# Antibody substitutions against bacterial valine--tRNA ligase

Target, bacterial valine--tRNA ligase (possibly a single domain): MSLLIPLAGLIDKDAELKRLQKNIEKIEAETKRIETKLGNENFVARAPAAVVNKESERLAEARSALASLQSQAERINSIS

Starting Fv, with VH and VL each numbered sequentially: VH: EVQLQQSGAEVVRSGASVKLSCTASGFTFYLSFGHWVKQRPEKGLEWIGWILDPDDTGYVPKFQGKATMTADTSSNTAYLQLSSLTSEDTAVYYCNALYLYGGNAYDYWGQGTLVTVSA VL: DIVMTQSQKFMSTSVGDRVSITCKASQNVDNYLAWYQQKPGQSPKLMIYSASNRDTGVPDRFTGSGSGTDFTLTISNMQSEDLADYFCQQLYSTPLTFGAGTKLELK

This is the structural model for those sequences.
């Protein structure tokens, strides 16, 4: 009889993946919104320098956070 | 048709507060950048601050504590609240937005709201 | 704060004239300079962005030039509908300051 996956590990894994997926979706939405603005040359040409710089900084932070969350999700999936 | 519609003229007592609104219609839900501008005949145009989204605002130091900018994305409305009003706050207040639509960007100004502060 | 100076408060002009309105920044703003037109009782309208680019629908008789600290808005073949106040604004750093304006009037 195989009880290879501990019940506690299954519960922690599922709960953690759900939390990570929710956060990943939030950050992905933010990333896409910022990319749409910064990828529009008509927007960038009209926007204040401080706005472009702030949005660029936020994009870098969001991409870093996204990569971290995806790495965490991958590590949790590899436990089973 | 694309519009930035501002709330109507206000006459308010010194020391009171007022909340102005600026509602966008005729374009997508993407609010990319907005700001508020104060205009007085003798003082010209003064930039109050910007709003990138509900959680991201920036103010000129003289307007910190005086002005509060908020936004409600579900109603496409930006707000400017002015507190502790004095005669120096009598002005026309404009909202402005830089919006994305169809791969282009558009600069729109509201029609302005006159605020008159009485003694 | 970056001070934007429009040295001419009023300029007299005639239909058909070439008019040049100047704007000077107290420090470098690169090409982060916009020009606005404002008629009595109306809100400002963007005419030029990034110092030299016409906004959508702006007639080609409007030309922006300059960079750094010295900027010019030129109206060739001035038309009666061009009589207005013209403001520069720097978009380089906060606060995003405006010039005091230049009013075009008929001679």
């Amino acid at each position: 009889m195989s009880l290879l996956i501990p019940l506690a590990g299954l519960i922690d894994k599922d709960a953690e993946l759900k939390r990570l997926q929710k956060n990943i979706e939030k950050i992905e939405a933010e990333t896409k919104r910022i990319e749409t603005k910064l990828g529009n040359e008509n927007f960038v040409a009209r926007a204040p320098a401080a706005v472009v710089n702030k949005e660029s900084e936020r994009l870098a932070e969001a991409r870093s956070a996204l990569a971290s969350l995806q790495s965490q999700a991958e590590r949790i999936n590899s436990i089973s | 048709e694309v519009q930035l519609q501002q709330s109507g003229a206000e006459v308010v007592r010194s020391g009171a507060s007022v909340k102005l609104s600026c509602t966008a219609s005729g374009f997508t839900f993407y609010l990319s950048f907005g700001h508020w501008v104060k205009q007085r005949p003798e003082k010209g145009l003064e930039w109050i601050g910007w709003i990138l989204d509900p959680d991201d605002t920036g103010y000129v130091p003289k307007f910190q504590g005086k002005a509060t900018m908020t936004a409600d994305t579900s109603s496409n409305t930006a707000y400017l609240q002015l507190s502790s009003l004095t005669s120096e706050d009598t002005a026309v207040y404009y909202c402005n937005a830089l919006y994305l639509y169809g791969g282009n960007a558009y600069d729109y100004w509201g029609q302005g709201t006159l605020v008159t502060v009485s003694a | 704060d970056i001070v934007m100076t429009q040295s001419q408060k009023f300029m007299s002009t005639s239909v058909g004239d070439r008019v040049s309105i100047t704007c000077k920044a107290s420090q470098n703003v690169d090409n982060y300079l916009a020009w606005y037109q404002q008629k009595p009782g109306q809100s400002p309208k963007l005419m030029i962005y990034s110092a030299s680019n016409r906004d959508t629908g702006v007639p080609d008789r409007f030309t922006g030039s300059g960079s750094g600290t010295d900027f010019t808005l030129t109206i060739s073949n001035m038309q009666s509908e061009d009589l207005a106040d013209y403001f520069c604004q720097q978009l380089y750093s906060t606060p995003l300051t405006f010039g005091a304006g230049t009013k075009l009037e008929l001679k």

All structures and binding effects described here are computed predictions, not experimental results.

## VH D53N, VH L98F and VL T56V

This mutant is predicted to bind more weakly than the starting design, which remains the working design. In CDR-H2, VH Asp53 forms salt bridges with target Arg33 and Arg58, and neutral asparagine gives up both. In CDR-H3, VH Leu98 packs against target Phe43, Arg46 and Ala47, whereas the bulkier phenylalanine retains only Arg46. Either loss could matter. VL position 56 in CDR-L2 only grazes Arg46 with either side chain.

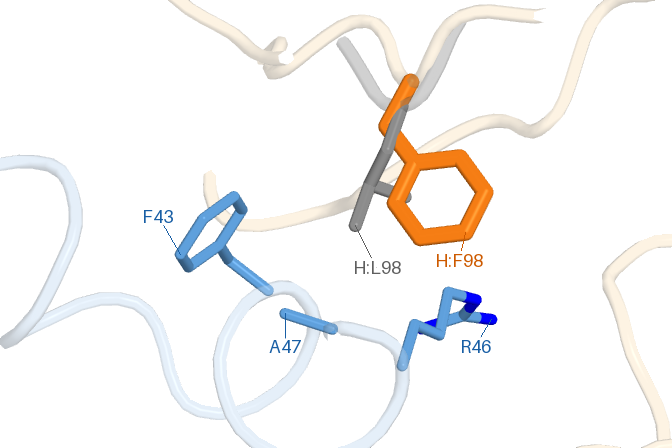
VH L98F beside target Phe43, Arg46 and Ala47, with the old side chain gray, the new one orange and target residues blue. Each close-up shows one of several predicted models, with close polar atoms joined by dashes; only those that persist from model to model count as bonds in the text.

## VH F33D, VH N104V and VL Y49L

The modelled interaction gets much weaker. VH Phe33 in CDR-H1 covers target Phe43, Pro48 and Val51. Aspartate loses Pro48 and sets a charge against the other two, a probable penalty on so nonpolar a surface. Valine at VH 104 in CDR-H3 cannot keep the asparagine's hydrogen bond to target Asn42, and leucine at VL framework position 49 holds target Arg46 but loses Ala45.

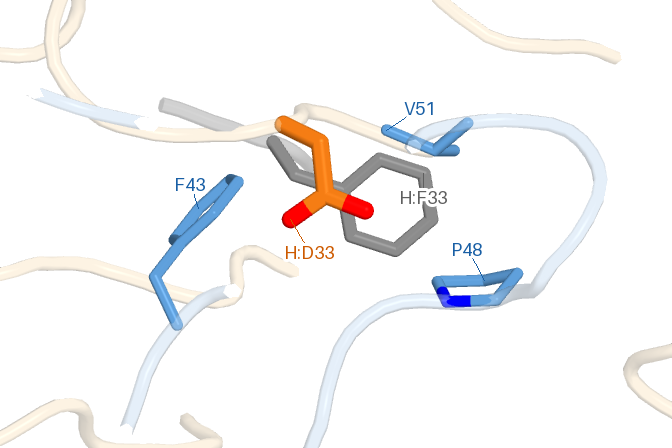
VH F33D with target Phe43, Pro48 and Val51.

## VH F33V, VH G34F, VH L100V and VL L96V

Tighter binding is predicted, and all four substitutions enter the working design. VH Val33 stays on target Phe43 and Val51, while VH His35 picks up Pro48, which VL Val96 in CDR-L3 still touches. VH Val100 in CDR-H3 keeps target Lys37, Asn40 and Phe43, and VH Leu31 takes over Thr36. VH Phe34, like the glycine before it, makes no steady contact. Smaller nonpolar side chains may let neighbors settle closer, but no single substitution can be credited.

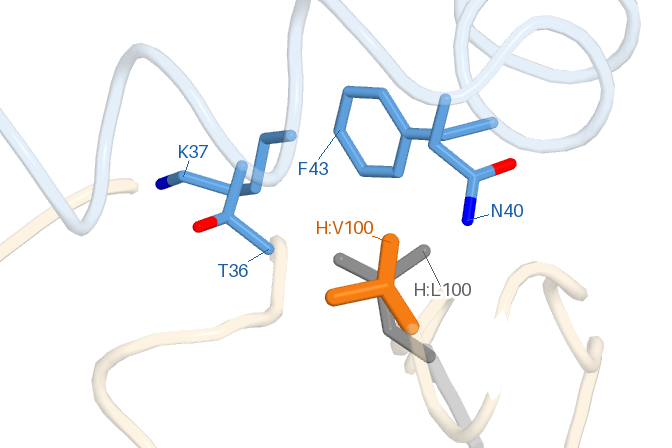
VH L100V with target Thr36, Lys37, Asn40 and Phe43.

## VH D56L, VH V100E and VL L91S

The mutant ranks about level with the working design and is not kept. Leucine at VH 56 in CDR-H2 replaces salt bridges to target Lys54 and Arg58 with packing. VH Glu100 leaves target Lys37 and Phe43 but touches Thr36 and hydrogen-bonds to Asn40, so gains and losses may cancel. In CDR-L3, VL Ser91 preserves both the packing on target Pro48 and the backbone hydrogen bond to Ala49.

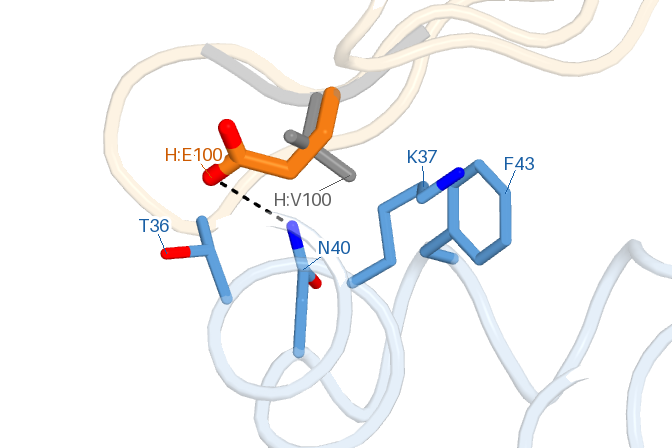
VH V100E with target Thr36, Lys37, Asn40 and Phe43.

## VH S32D, VH V33K and VL S50L

By the model, this mutant is far less likely to bind. It has no reliable pose, so any explanation rests on the earlier contacts. Lysine at VH 33 would bring a charge to target Phe43 and Val51, as aspartate did. Leucine cannot reproduce the hydrogen bond from VL Ser50 in CDR-L2 to the backbone of target Ala45. VH Ser32 in CDR-H1 has only marginal contact with target Lys37 to lose.

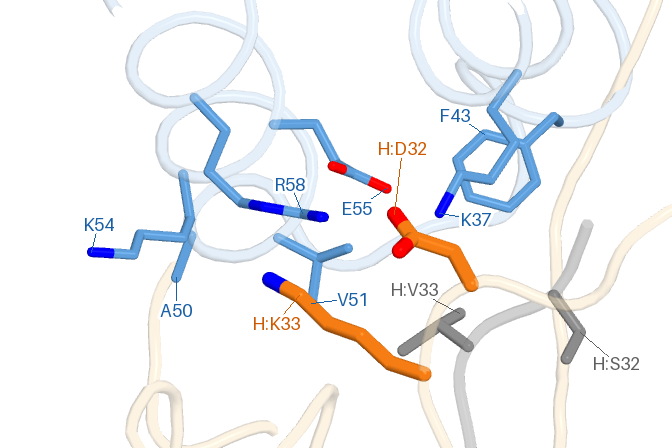
VH V33K and S32D laid onto the earlier design's pose, near target Lys37, Phe43, Val51 and Lys54.

## VH W50M, VH D56Y and VL Y32M

Predicted binding is essentially unchanged, and the working design stands. Methionine takes over the packing of VH Trp50 in CDR-H2 on target Ala50 and Val51, and that of VL Tyr32 in CDR-L1 on target Ala49. Neither site appears to require a ring. VH Tyr56 rests on target Lys54 without salt bridges, again suggesting that the aspartate's charge is dispensable.

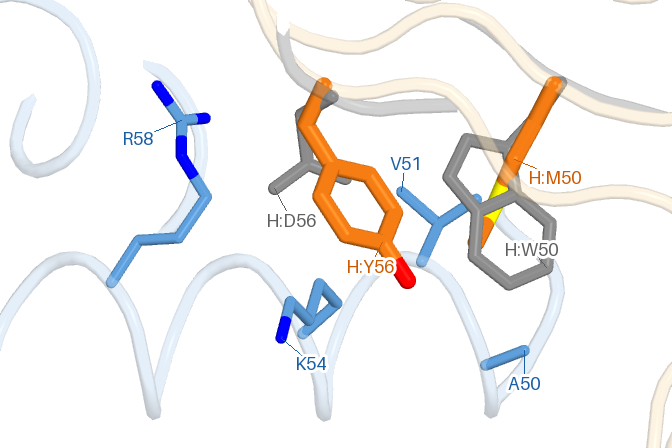
VH W50M and D56Y with target Ala50, Val51, Lys54 and Arg58.

## VH Y30V, VH L52T, VH D56S and VL Y49N

This combination ranks worse. In CDR-H2, VH Thr52 gains a hydrogen bond to target Lys37 and keeps Glu55, but both it and VH Ser56 stop packing on Lys54. VL Asn49 loses target Ala45, as leucine did, while VH Val30 in CDR-H1 stays on target Arg33. The new polar contacts, including two backbone hydrogen bonds elsewhere, apparently fail to repay the lost packing.

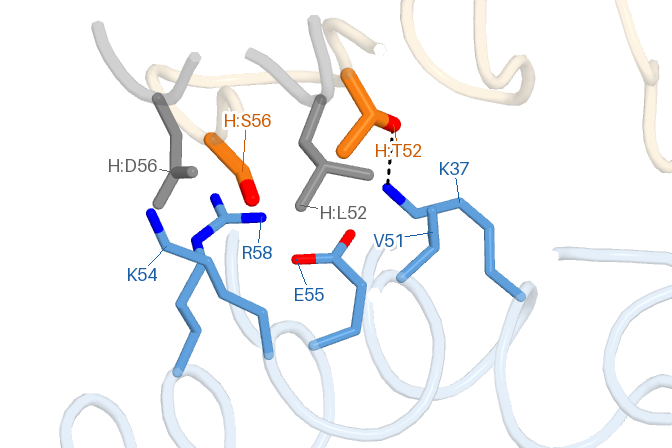
VH L52T and D56S with target Lys37, Lys54, Glu55 and Arg58.

## VH S32A, VL D30G and VL Y32K

The modelled interaction is about as strong as before, and nothing is carried forward. VL Lys32 trades the tyrosine's packing on target Ala49 for hydrogen bonds to the backbone of Val44 and Ala47, plausibly an even exchange. VH Ala32 merely brushes target Lys37, and VL position 30 in CDR-L1 has no steady contact before or after.

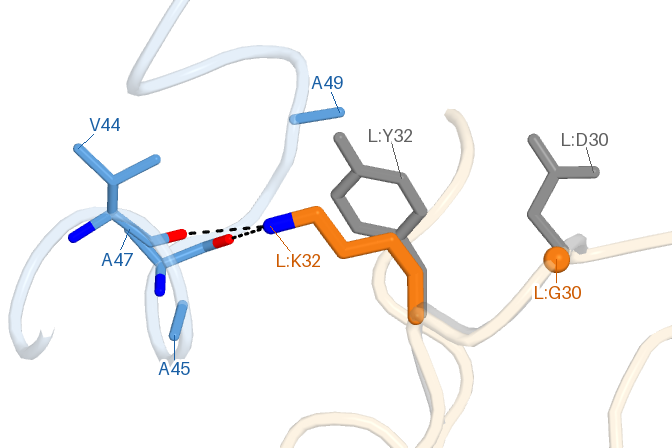
VL Y32K and D30G near target Val44, Ala45, Ala47 and Ala49.

## VH Y30T, VH P54N and VH G103D

This mutant is predicted to bind more tightly and becomes the working design. VH Asn54 in CDR-H2 packs on target Arg58, where proline made no steady contact. VH Thr30 stays on target Arg33, and VH Asp103 in CDR-H3 keeps the glycine's backbone hydrogen bonds to target Asn40 and Asn42. Elsewhere, VH Asp53 gains a salt bridge to Lys37 and VL Leu46 reaches Arg46, while VH Asp56 loses its bridge to Arg58. Added negative charge may suit this basic surface, though the three effects cannot be separated.

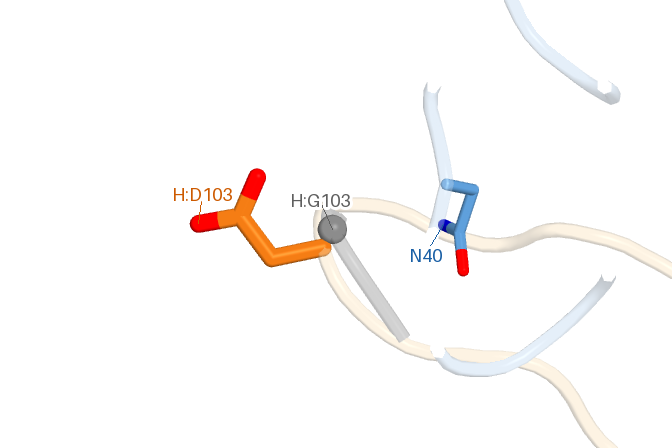
VH G103D beside target Asn40.

## VH L31Y, VH L98N, VL Y49N and VL L91M

The ranking is far worse. Polar VH Asn98 keeps target Phe43 but loses Arg46 and Ala47. VL Met91 adds packing on those two but forfeits the backbone hydrogen bond to target Ala49. VL Asn49 again misses target Ala45, and the hydrogen bond from VL Ser50 disappears. VH Tyr31 in CDR-H1 retains target Arg33 and Thr36, so the damage probably centers on the Ala45 to Ala49 stretch.

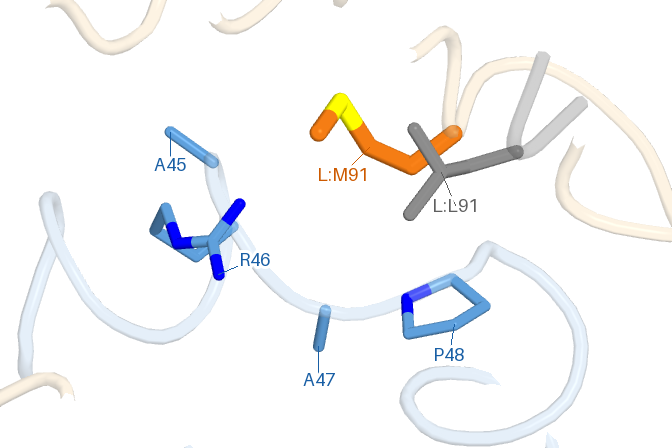
VL L91M with target Ala45, Arg46, Ala47 and Pro48.

## VH N54S, VH D103P and VL D55R

Much weaker binding is predicted. VL Asp55 in CDR-L2 forms a salt bridge with target Arg46, and arginine likely turns that attraction into repulsion. Nearby packing by VL Leu46 and Tyr49 also erodes. VH Pro103, which has no backbone NH, loses the hydrogen bond to target Asn40. A new hydrogen bond from VH Ser54 to target Arg58 does not rescue the mutant.

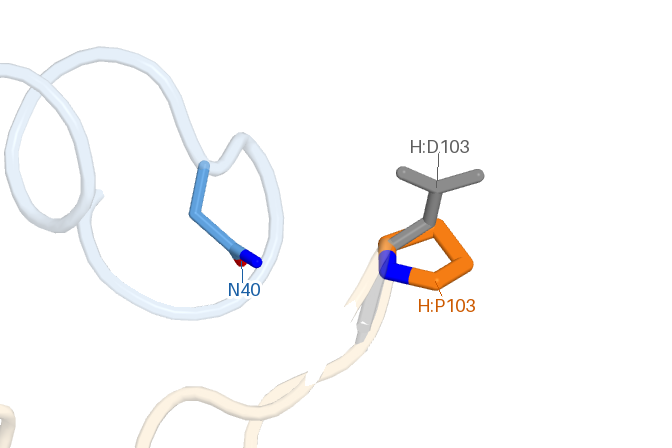
VH D103P beside target Asn40.

## VH N54H, VL Y32Q and VL L91V

The model finds this mutant less likely to bind. VH His54 loses target Arg58, and VL Gln32 loses target Ala49 without the compensating bonds that lysine made. VL Val91 keeps the leucine's contacts, but VL Ser50 no longer bonds to target Ala45. These losses presumably outweigh the restored salt bridge between VH Asp56 and target Arg58.

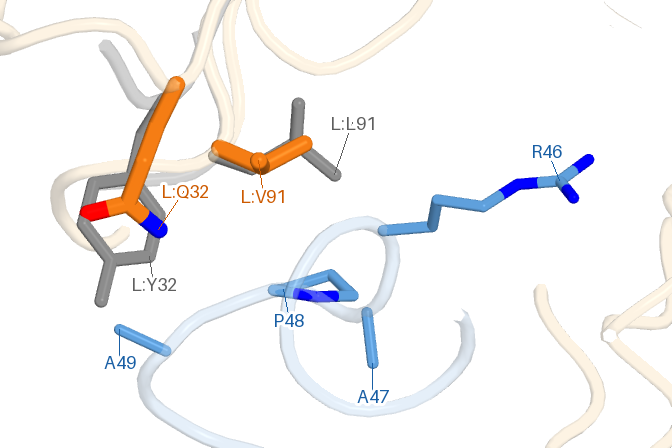
VL L91V and Y32Q with target Arg46, Ala47, Pro48 and Ala49.

## VH S32G, VH L52Y and VH N104I

Here the modelled interaction gets weaker, and the contacts do not clearly show why. VH Tyr52 keeps target Glu55 and adds Lys54, which VH Trp50 loses. VH Ile104 retains the backbone hydrogen bond to target Asn40, and VH Gly32 still skims target Lys37.

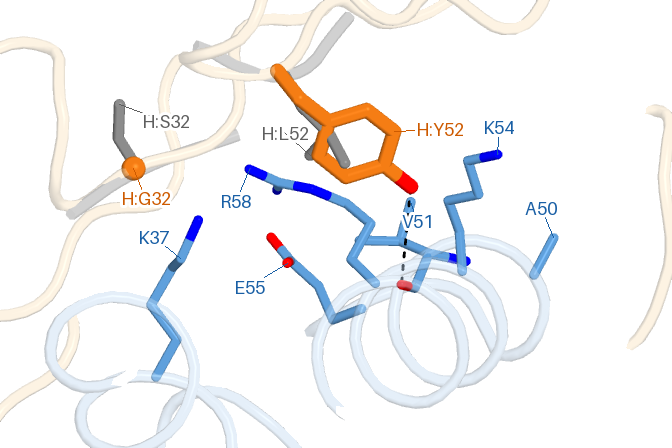
VH L52Y and S32G with target Lys37, Val51, Lys54 and Glu55.

## VH V33A, VL Y49F and VL L91I

The ranking hardly moves, so the working design stays. VL Phe49 covers both target Ala45 and Arg46, suggesting that the tyrosine's ring matters more than its hydroxyl. VL Ile91 preserves the contacts with target Pro48 and Ala49. VH Ala33 loses target Val51 but remains a nonpolar partner for Phe43.

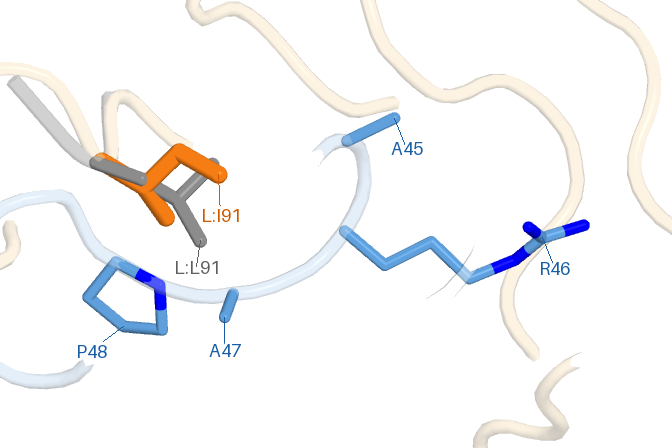
VL L91I with target Ala45, Arg46, Ala47 and Pro48.

## VH L98Y, VL Y49S, VL T56D and VL Y92V

This mutant is predicted to bind more weakly. VH Tyr98 keeps the leucine's partners and adds a hydrogen bond to the backbone of target Asn42. However, little VL Ser49 loses target Ala45 and scarcely reaches Arg46, while VL Ser50 and Tyr32 also lose their contacts. That loosening is a plausible cause. VL Asp56 gives up a marginal contact with Arg46, and VL position 92 in CDR-L3 only grazes target Ala49 either way.

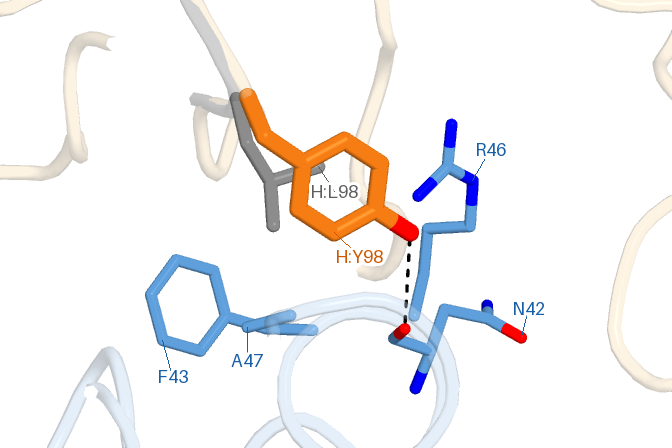
VH L98Y with target Asn42, Phe43, Arg46 and Ala47.

## The resulting design

The best design carries VH Y30T, F33V, G34F, P54N, L100V and G103D, plus VL L96V. It ranks better than the start, and its predicted interface is confident.

Final sequences: VH: EVQLQQSGAEVVRSGASVKLSCTASGFTFTLSVFHWVKQRPEKGLEWIGWILDNDDTGYVPKFQGKATMTADTSSNTAYLQLSSLTSEDTAVYYCNALYVYGDNAYDYWGQGTLVTVSA VL: DIVMTQSQKFMSTSVGDRVSITCKASQNVDNYLAWYQQKPGQSPKLMIYSASNRDTGVPDRFTGSGSGTDFTLTISNMQSEDLADYFCQQLYSTPVTFGAGTKLELK

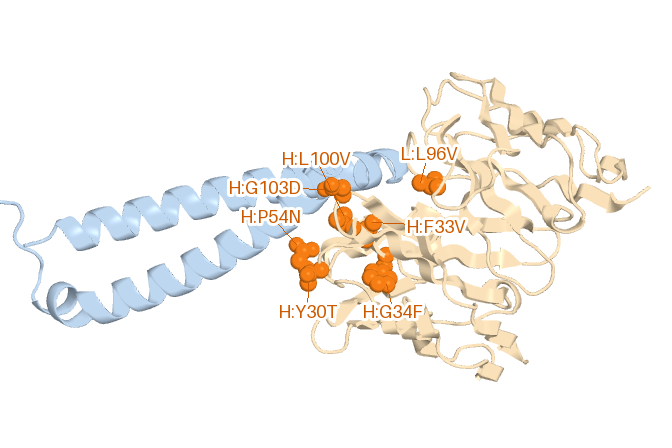
The whole final complex, with the target pale blue, the binder pale orange and side chains that differ from the start as orange spheres.

## What the predictions favor

Since every mutant combines substitutions, these preferences are inferred. The predictions favor nonpolar cover over target Phe43, Ala47, Pro48 and Val51, with a small uncharged residue at VH 33 and leucine at VH 98. Target Arg46 is best served by an aromatic ring at VL 49, which also covers Ala45, and aspartate at VL 55. VH Asp53 pairs with target Lys37 and Arg58, with Asn54 packing alongside.

Hydrogen bonds complete the interface, from the CDR-H3 backbone to target Asn40 and Asn42, from VL Ser50 to the Ala45 backbone, and from the VL 91 backbone to Ala49. VH 50, 56 and 100 and VL 32 accept some variety, though no replacement of VH Leu52 holds the ranking.

The predictions argue against charge at VH 33, nonaromatic residues at VL 49, positive charge at VL 55, proline at VH 103, and any substitution that costs VL 91 its backbone hydrogen bond.